# Substitutions in a minibinder against bacterial D-aminoacyl-tRNA deacylase

The target, bacterial D-aminoacyl-tRNA deacylase: MRALLQRVQGASVAIQGDTIASIGPGLLVFLGIKKGDTDDHVQYLAKKVLQCRLFVSDNQKMGQDIRQVGGEILVVSQFTLYGNCRKGNRPSFDDAAPPQQAEDLYRHFLSQLKGAYDRVQAGKFAANMQVSLTNDGPVTLLLEHP

The starting binder, of 70 residues: GLRIYEFRVPPTLTLDELREMLRRLEEEPDEEGDEYYVLARFAILQQIAMKITGSDTAIMINNEFPVDDN

Predicted starting complex, target first:
Amino acid sequence: MRALLQRVQGASVAIQGDTIASIGPGLLVFLGIKKGDTDDHVQYLAKKVLQCRLFVSDNQKMGQDIRQVGGEILVVSQFTLYGNCRKGNRPSFDDAAPPQQAEDLYRHFLSQLKGAYDRVQAGKFAANMQVSLTNDGPVTLLLEHP
Amino acid sequence: GLRIYEFRVPPTLTLDELREMLRRLEEEPDEEGDEYYVLARFAILQQIAMKITGSDTAIMINNEFPVDDN
Repeated sequence: MRALLQRVQGASVAIQGDTIASIGPGLLVFLGIKKGDTDDHVQYLAKKVLQCRLFVSDNQKMGQDIRQVGGEILVVSQFTLYGNCRKGNRPSFDDAAPPQQAEDLYRHFLSQLKGAYDRVQAGKFAANMQVSLTNDGPVTLLLEHP
Repeated sequence: GLRIYEFRVPPTLTLDELREMLRRLEEEPDEEGDEYYVLARFAILQQIAMKITGSDTAIMINNEFPVDDN
């Protein structure tokens, strides 16, 4: 399971010109679900997203996590995190989970975050979305739980 | 166990430098692995999108940044 974390000043999701979710300062989370991912992968990775120290304290001595700074989280499904974009290789999605399995684990991931933190929004699973973001940094991480 | 990959794009790079950086990423052997490649490509394409628009906002449409590859 992969989560690509982007520290943002703001982010939003629109579908056909209608904004369906919007956050201020916080994290934009792109979630990719792999074949063989489980509920244990969801629980582990959701916890790690909340614990990542990506926010600089005022004195710059130690990082803070998203909850310590009171930031917002926007979760977007991103199956291309398991797409093959390697040079010279044909595109492949063989490692991406089937849509129903991916949707079930995505919804569980959201439930885990919302159970631990109230400032969580989401896009619409597998929709044609316009995702707008304004970087804070930039700070971009990929978390993987094999 | 948790695996963490980080990639930083220097904020001072020009559009031409960003496009060259992307070209080198696409032309290099796969010795860095898929996770690093996905992260690096995402970060570079996002910066290209902002440079083209001249804004601090990047827009992803249908899981892709609408930018030219070089």

The site centres on the target's β-sheet. The binder's first strand pairs with target Leu142 and Glu144, and its second with target Val131 and Leu133. Its second helix lies across target Leu4, Gln6, Phe30 and Thr140, while its loops reach the rim.

All structures and binding outcomes here are predicted, and none has been measured. Each mutant is built on and compared with the reference, the best design up to that point.

## Met60 to Leu

Changing Met60 to Leu, on the binder's second strand, is predicted to be advantageous. Methionine packs against target Phe30 and makes a backbone hydrogen bond with target Val131. Leucine keeps both and adds packing against Val131, so the branched, less flexible side chain probably fits this hydrophobic patch more closely. This mutant becomes the reference.

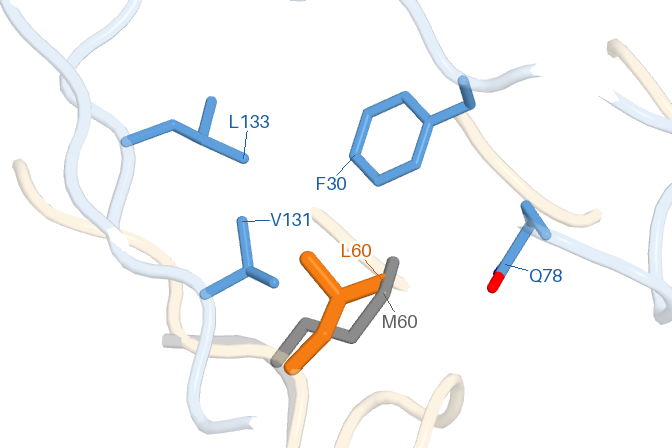
Met60 to Leu, with the old side chain gray, the new one orange, and target Phe30, Gln78, Val131 and Leu133 blue. Here and below, any dashes link polar atoms that lie close in one sampled model; the description keeps to bonds found in a majority of the models.

## Asp56 to Asn

Asp56 to Asn, in the loop before the second strand, is predicted to diminish binding sharply. Locally it looks attractive: aspartate only packs on target Thr134, whereas asparagine also packs on target Asn135 and hydrogen-bonds to its backbone. Farther along, however, binder Leu60 trades target Phe30 and Val131 for Leu133, and binder Asn62 leaves target Asn128. In this background, a shift of the strand may cost more than the loop gains. Asp56 stays.

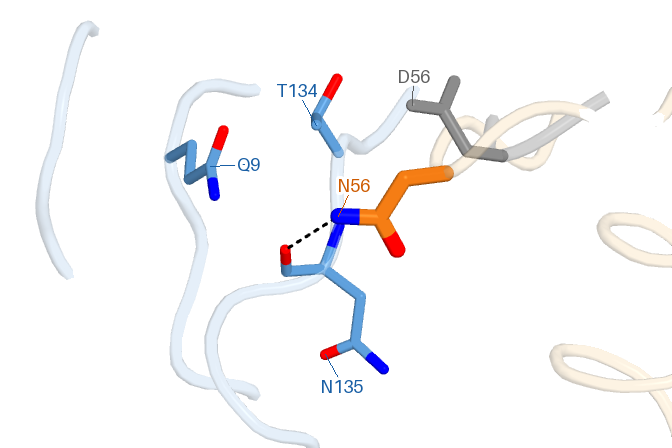
Asp56 to Asn, beside target Gln9, Thr134 and Asn135.

## Glu35 to Asp, Leu39 to Phe, Ala58 to Ser and Ile59 to Val

Together, Glu35 to Asp, Leu39 to Phe, Ala58 to Ser and Ile59 to Val make a much poorer predicted binder, which cannot be placed reliably on the target. In the reference helix, Glu35 forms a salt bridge with target Arg2, and Leu39 packs on target Thr140 and Leu142. On the strand, Ala58 lies against target Leu133, and Ile59 against target Ser132. Shorter reach, crowding or added polarity could each matter, but their effects cannot be separated.

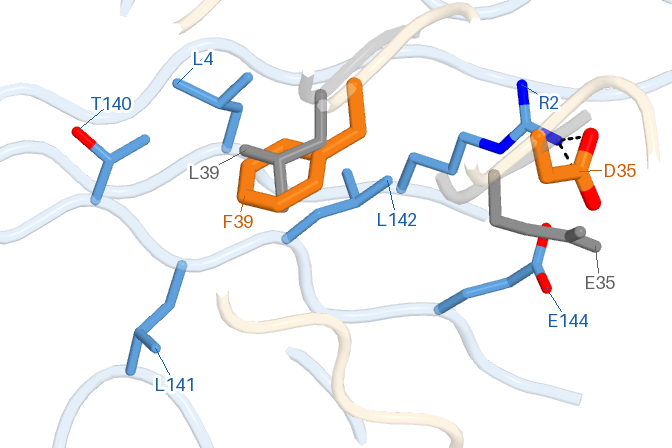
Leu39 to Phe and Glu35 to Asp, with target Arg2, Leu4, Thr140, Leu142 and Glu144.

## Tyr5 to Trp, Glu26 to Lys, Thr57 to Tyr and Ile59 to Phe

With Tyr5 to Trp, Glu26 to Lys, Thr57 to Tyr and Ile59 to Phe, predicted binding is greatly reduced, and the binding mode is uncertain. In the reference, Tyr5 pairs with and packs on target Leu142, Thr57 hydrogen-bonds to target Thr134, and Ile59 meets target Ser132. Glu26 has no persistent partner on the target. Enlarging side chains on both pairing strands may obstruct their approach.

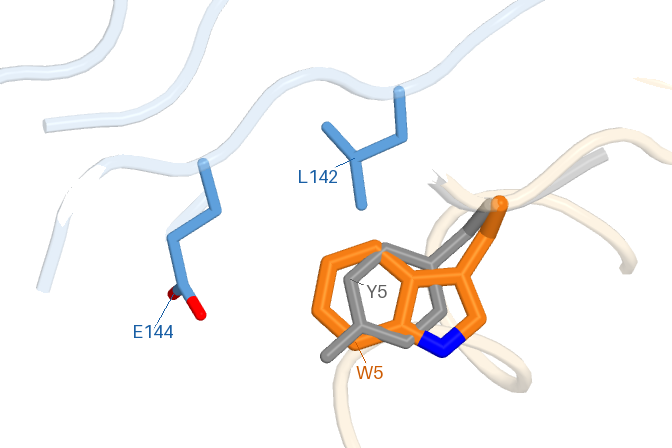
Tyr5 to Trp, near target Leu142 and Glu144.

## Tyr5 to Trp, Glu35 to Asp, Gln46 to Tyr and Asn62 to Phe

The combination of Tyr5 to Trp, Glu35 to Asp, Gln46 to Tyr and Asn62 to Phe is predicted to be severely damaging. Again no dependable pose emerges. Besides the Tyr5 and Glu35 contacts, it disturbs Gln46, which hydrogen-bonds to target Gln6 and Asn135, and Asn62, which packs on target Asn128 and bonds to the backbone of target Met129. Rings may suit those polar surroundings poorly. Trp5 and Asp35 have each appeared in an earlier losing mutant, though neither is tested alone.

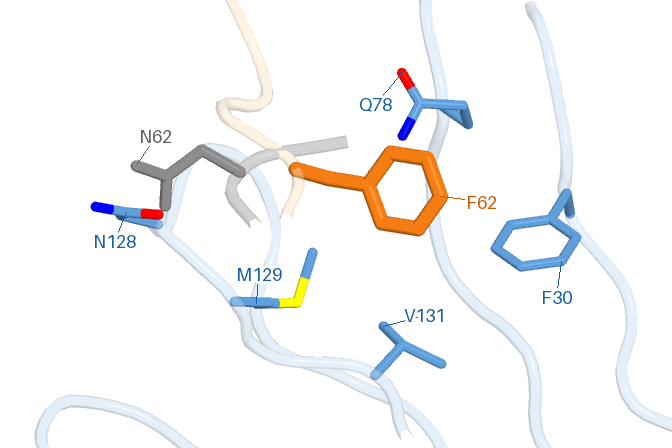
Asn62 to Phe, among target Phe30, Gln78, Asn128, Met129 and Val131.

## Gln47 to Arg

Gln47 to Arg, in the second helix, leaves predicted binding essentially unchanged. Glutamine only grazes target Asn135, and arginine only grazes target Pro138, so the new charge apparently finds little to engage. The reference keeps Gln47.

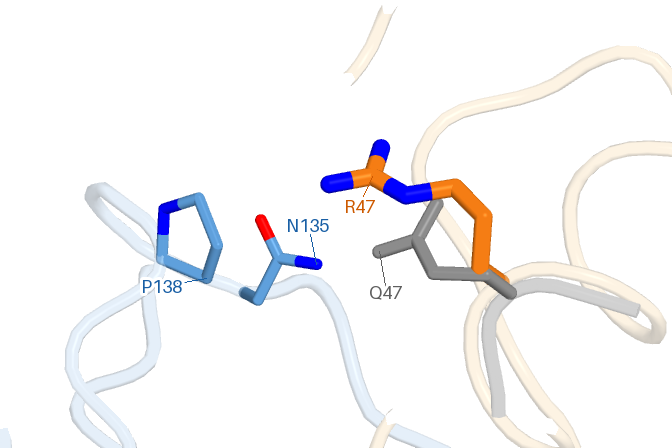
Gln47 to Arg, near target Asn135 and Pro138.

## Pro11 to Lys, Glu35 to Pro and Asp56 to Asn

Pro11 to Lys, Glu35 to Pro and Asp56 to Asn are jointly predicted to boost binding. Pro11 has no lasting target contact, whereas lysine hydrogen-bonds to the backbone of target Gly137 and packs on target Pro138. Pro35 gives up the salt bridge to target Arg2 but still packs there, and it removes a negative charge from beside target Glu144. Proline is often comfortable at the start of a helix, and the backbone of nearby binder Gly33 now bonds to that arginine.

Asn56 again bonds to the backbone of target Asn135, this time without displacing binder Leu60. Its effect seems to depend on the accompanying substitutions. All three enter the reference.

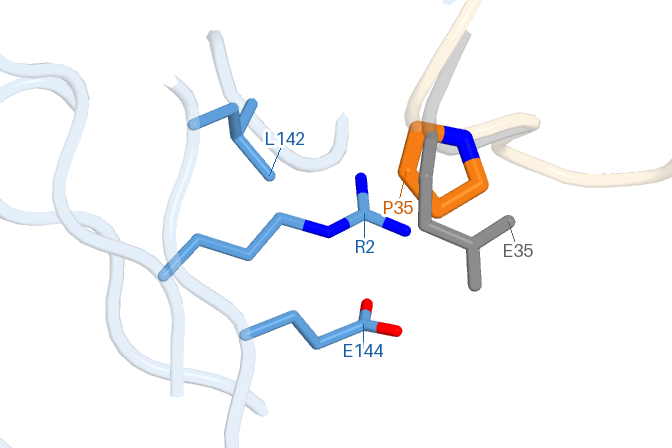
Glu35 to Pro, with target Arg2, Leu142 and Glu144.

## Pro35 to Gly, Phe42 to Leu, Gln47 to Ala and Asn56 to Asp

A mutant carrying Pro35 to Gly, Phe42 to Leu, Gln47 to Ala and Asn56 to Asp is a far poorer predicted binder. Gly35 scarcely reaches target Arg2. Phe42 spans target Leu4, Phe30 and Thr140, but leucine retains only Leu4. Ala47 loses glutamine's marginal contacts, and Asp56 loses the hydrogen bonds to target Asn135. Binder Leu60 also leaves target Phe30. The thinning of both hydrophobic and polar contacts plausibly explains the drop.

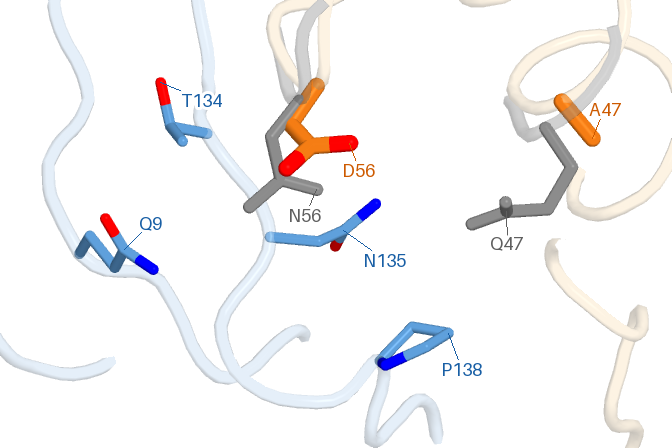
Asn56 to Asp and Gln47 to Ala, with target Gln9, Thr134, Asn135 and Pro138.

## Glu32 to Val, Ile52 to Ala and Ile59 to Lys

Predicted binding is strongly reduced by Glu32 to Val, Ile52 to Ala and Ile59 to Lys. Val32 removes a like charge near target Asp95 and packs on target Asn84 and Cys85. Position 59, however, moves from target Ser132 to Gln130, and binder Leu60, Asn62 and Asn63 each lose contacts, suggesting a displaced strand. Neither residue at 52 makes steady contact with the target, so any effect there is probably indirect, perhaps through the binder's own packing.

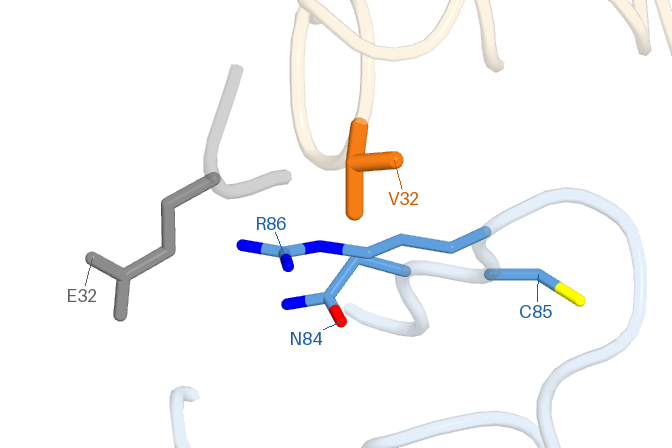
Glu32 to Val, with the old binder laid onto the new pose beside target Asn84, Cys85 and Arg86.

## Pro29 to Ala, Ala43 to Val, Gln46 to Asp and Ile59 to Lys

Pro29 to Ala, Ala43 to Val, Gln46 to Asp and Ile59 to Lys give a better predicted binder. Val43 reaches target Thr140, which alanine does not, while binder Leu39 relinquishes it. Asp46 keeps glutamine's hydrogen bonds to target Gln6 and Asn135 with a shorter side chain. Binder Phe42 gains target Gln6 and binder Met50 gains target Pro138, so the helix may sit more snugly.

Position 29 stays clear of the target. Lys59 merely brushes target Val131 and Ser132, and having appeared in both a loss and a gain, it explains neither on its own. Binder Arg3 loses its salt bridge to target Glu144, and binder Thr57 its bond to target Thr134. All four substitutions are carried forward.

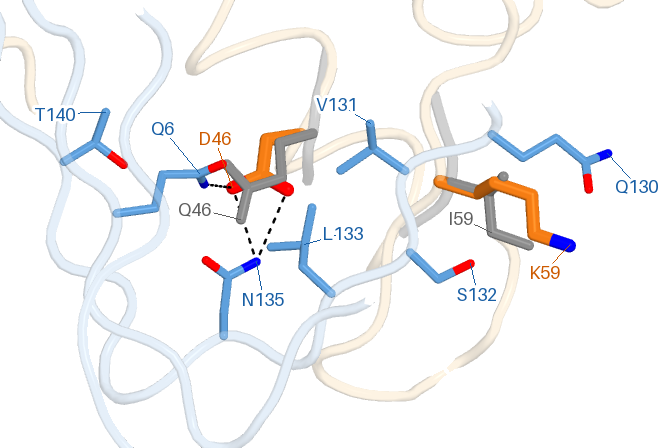
Gln46 to Asp and Ile59 to Lys, with target Gln6, Val131, Ser132, Asn135 and their neighbours.

## Tyr37 to Phe

Tyr37 to Phe, in the second helix, is predicted to be tolerated, with no clear gain. Tyrosine has no steady target contact in this reference, while phenylalanine packs on target Cys85. Neither the hydroxyl nor this peripheral contact seems to count for much, and Tyr37 stays.

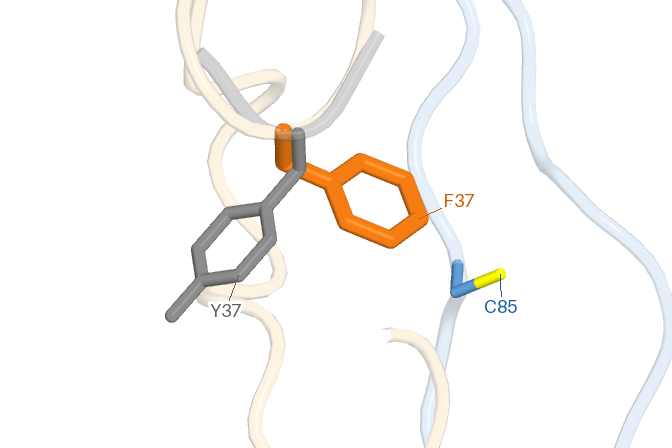
Tyr37 to Phe, beside target Cys85.

## Gly33 to Glu, Leu39 to Asp and Glu64 to Tyr

Gly33 to Glu, Leu39 to Asp and Glu64 to Tyr are predicted to diminish binding greatly, leaving no trustworthy model of the complex. In the reference, the Gly33 backbone bonds to target Arg2, Leu39 packs on target Leu142, and Glu64 hardly reaches target Thr80. Placing a carboxylate against a leucine is a likely penalty, although losing glycine's backbone freedom could also contribute.

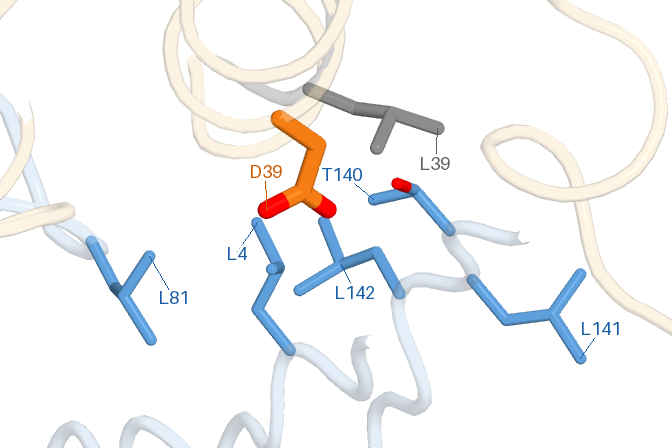
Leu39 to Asp, with the mutant laid onto the earlier design's pose among target Leu4, Leu81, Thr140, Leu141 and Leu142.

## Gly1 to Tyr, Leu60 to Asp, Asn62 to Phe and Glu64 to Leu

Combining Gly1 to Tyr, Leu60 to Asp, Asn62 to Phe and Glu64 to Leu is predicted to be highly damaging. Tyr1 keeps the backbone bond to target His145 and adds packing on target Pro146, while Leu64 makes no steady contact. Asp60 still pairs with target Val131 but leaves target Phe30 for Gln130, as might be expected of a charge avoiding a hydrophobic surface. Phe62 takes up packing on Phe30, abandoning target Asn128 and Met129, and binder Asn63 loses hydrogen bonds to target Ser77 and Gln78. The new aromatic contacts apparently cannot compensate.

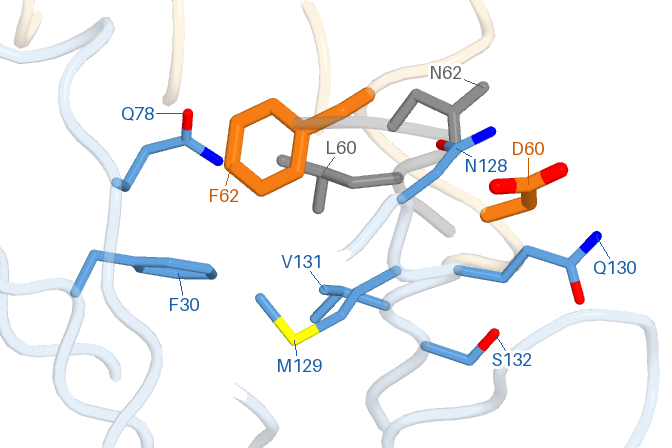
Leu60 to Asp and Asn62 to Phe, with target Phe30, Gln78 and the stretch from Asn128 to Ser132.

## Asn56 to Asp

Reverting Asn56 to Asp alone gives a poorer predicted binder. The backbone pairing with target Asn135 survives, but the additional bond to that residue's backbone disappears, consistent with an amide donating a hydrogen where a carboxylate cannot. Binder Met50 loses target Pro138, and binder Asn63 loses contacts with target Gln78. Asparagine is thus favored in this background, the opposite of the earlier single substitution, and it stays.

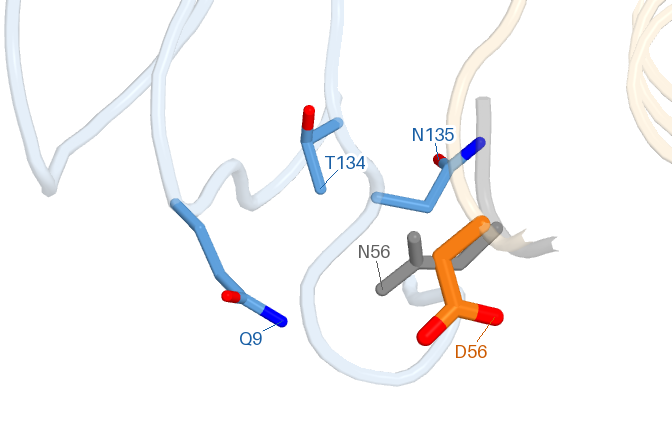
Asn56 to Asp, beside target Gln9, Thr134 and Asn135.

## Glu31 to Asp, Phe42 to Leu, Asp46 to Gln and Asn56 to Asp

With Glu31 to Asp, Phe42 to Leu, Asp46 to Gln and Asn56 to Asp, predicted binding is reduced. Asp31 gains only a glancing contact with target Asn84, and Leu42 again holds only target Leu4. Gln46 keeps its bond to target Gln6 and packs on target Leu133, but positions 46, 50 and 56 all let go of target Asn135. Since Asp56 is unfavorable by itself in this reference, the share of the other substitutions is unclear.

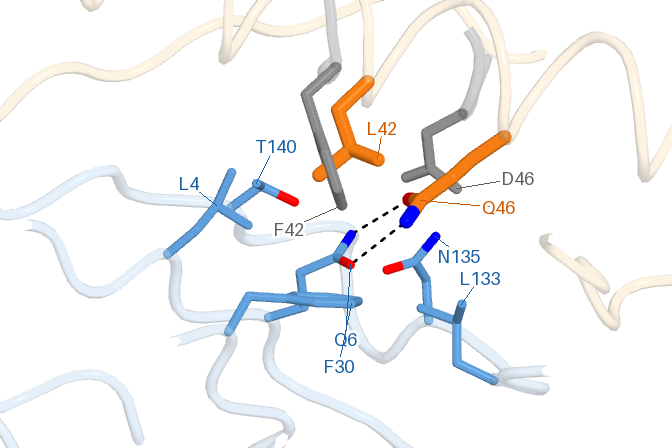
Phe42 to Leu and Asp46 to Gln, with target Leu4, Gln6, Phe30, Leu133, Asn135 and Thr140.

## Arg41 to Lys

Arg41 to Lys, in the second helix, is predicted to diminish binding. Arginine sits near the like charge of target Arg86, and lysine has no steady target contact, so the local change does not explain the result. Binder Asn63 does lose contacts with target Gln78 and Phe79, which suggests an indirect effect. Arg41 is retained.

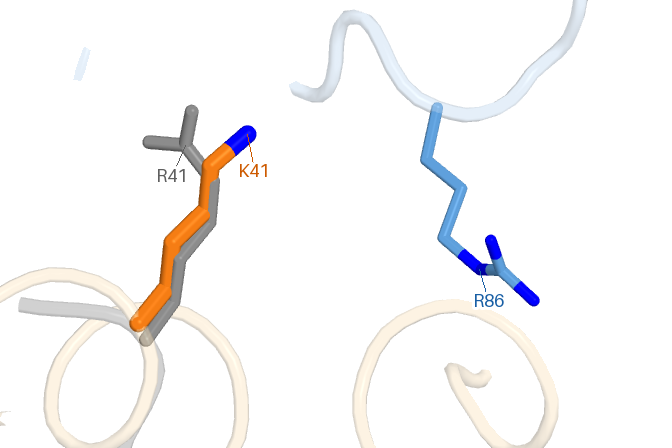
Arg41 to Lys, near target Arg86.

## Ile61 to Phe

On the second strand, Ile61 to Phe is predicted to be damaging. Isoleucine lightly touches target Met129 and Gln130, and phenylalanine packs on Gln130. Meanwhile binder Leu60 loses target Phe30, and binder Asn62 loses target Asn128. The ring may gain its contact by pulling its neighbours out of position, and Ile61 stays.

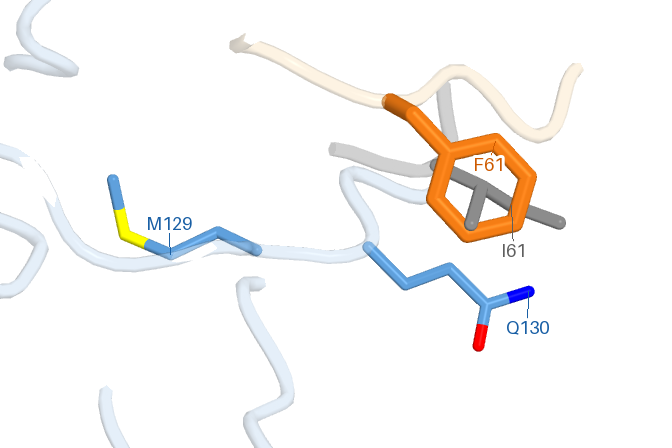
Ile61 to Phe, beside target Met129 and Gln130.

## Glu31 to Asp, Glu32 to Val, Phe42 to Leu and Asn63 to Gly

The mutant with Glu31 to Asp, Glu32 to Val, Phe42 to Leu and Asn63 to Gly is a poorer predicted binder. Position 31 makes no steady contact either way, and Val32 packs on target Asn84, Cys85 and Arg86. Leu42, however, gives up target Gln6, Phe30 and Thr140. Gly63 loses asparagine's hydrogen bonds to target Ser77 and Gln78 and its packing on target Phe79. Those losses probably outweigh the gain at the rim.

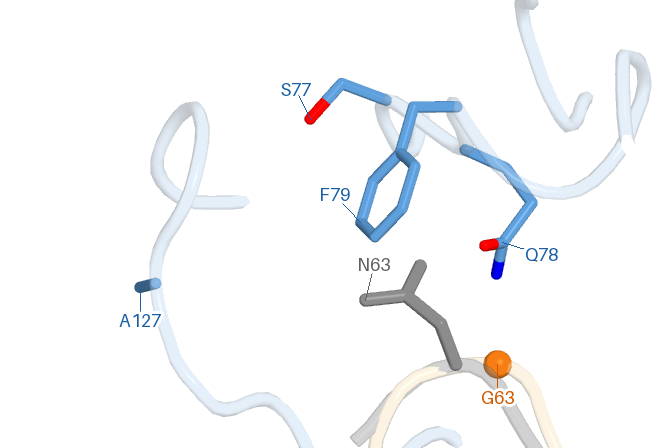
Asn63 to Gly, with target Ser77, Gln78, Phe79 and Ala127.

## The final design

The best design overall: GLRIYEFRVPKTLTLDELREMLRRLEEEADEEGDPYYVLARFVILDQIAMKITGSNTAKLINNEFPVDDN

It carries Pro11 to Lys, Pro29 to Ala, Glu35 to Pro, Ala43 to Val, Gln46 to Asp, Asp56 to Asn, Ile59 to Lys and Met60 to Leu. It is a far better predicted binder than the starting design, and its interface is modelled with confidence, although the Lys11 contacts do not persist in it.

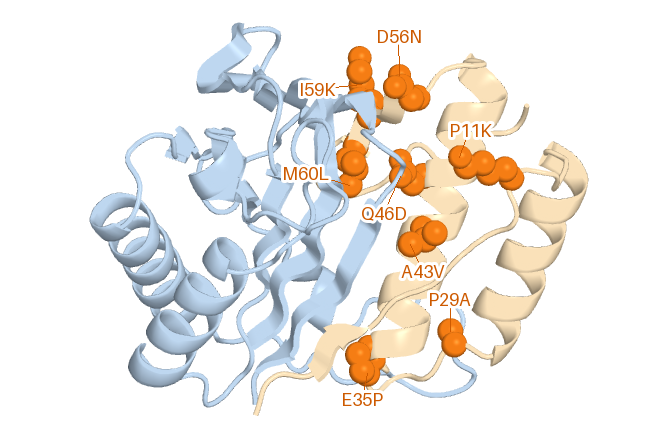
The final complex, with the target pale blue, the binder pale orange, and side chains that differ from the start as orange spheres.

## What this target wants from a binder

The predictions favor backbone pairing on both sides of the site: binder Arg3 and Tyr5 with target Glu144 and Leu142, and binder Ala58 and Leu60 with target Leu133 and Val131. Between them they favor hydrophobic side chains, with leucine at binder position 60 against target Phe30. Binder Leu39 covers target Leu142, Val43 meets target Thr140, and the Phe42 ring spans target Leu4, Gln6, Phe30 and Thr140. The evidence for those three helix positions comes only from combined substitutions.

Around this core, the models favor compact polar residues: binder Asp46 toward target Gln6 and Asn135, Asn62 beside target Asn128 and Met129, and Asn63 at target Ser77 and Gln78. Asn56 is preferred at the backbone of target Asn135, but only in the later background. Binder Gly33 and Pro35 accommodate target Arg2 without a salt bridge, while positions 37 and 47 tolerate the single substitutions tried.

The predictions argue against Phe61 and Lys41 and, less directly, against carboxylates at 39 or 60, a smaller side chain at 42, and added bulk at 5 or 62. Above all, they disfavor new contacts that come at the expense of the second strand's hold on the target.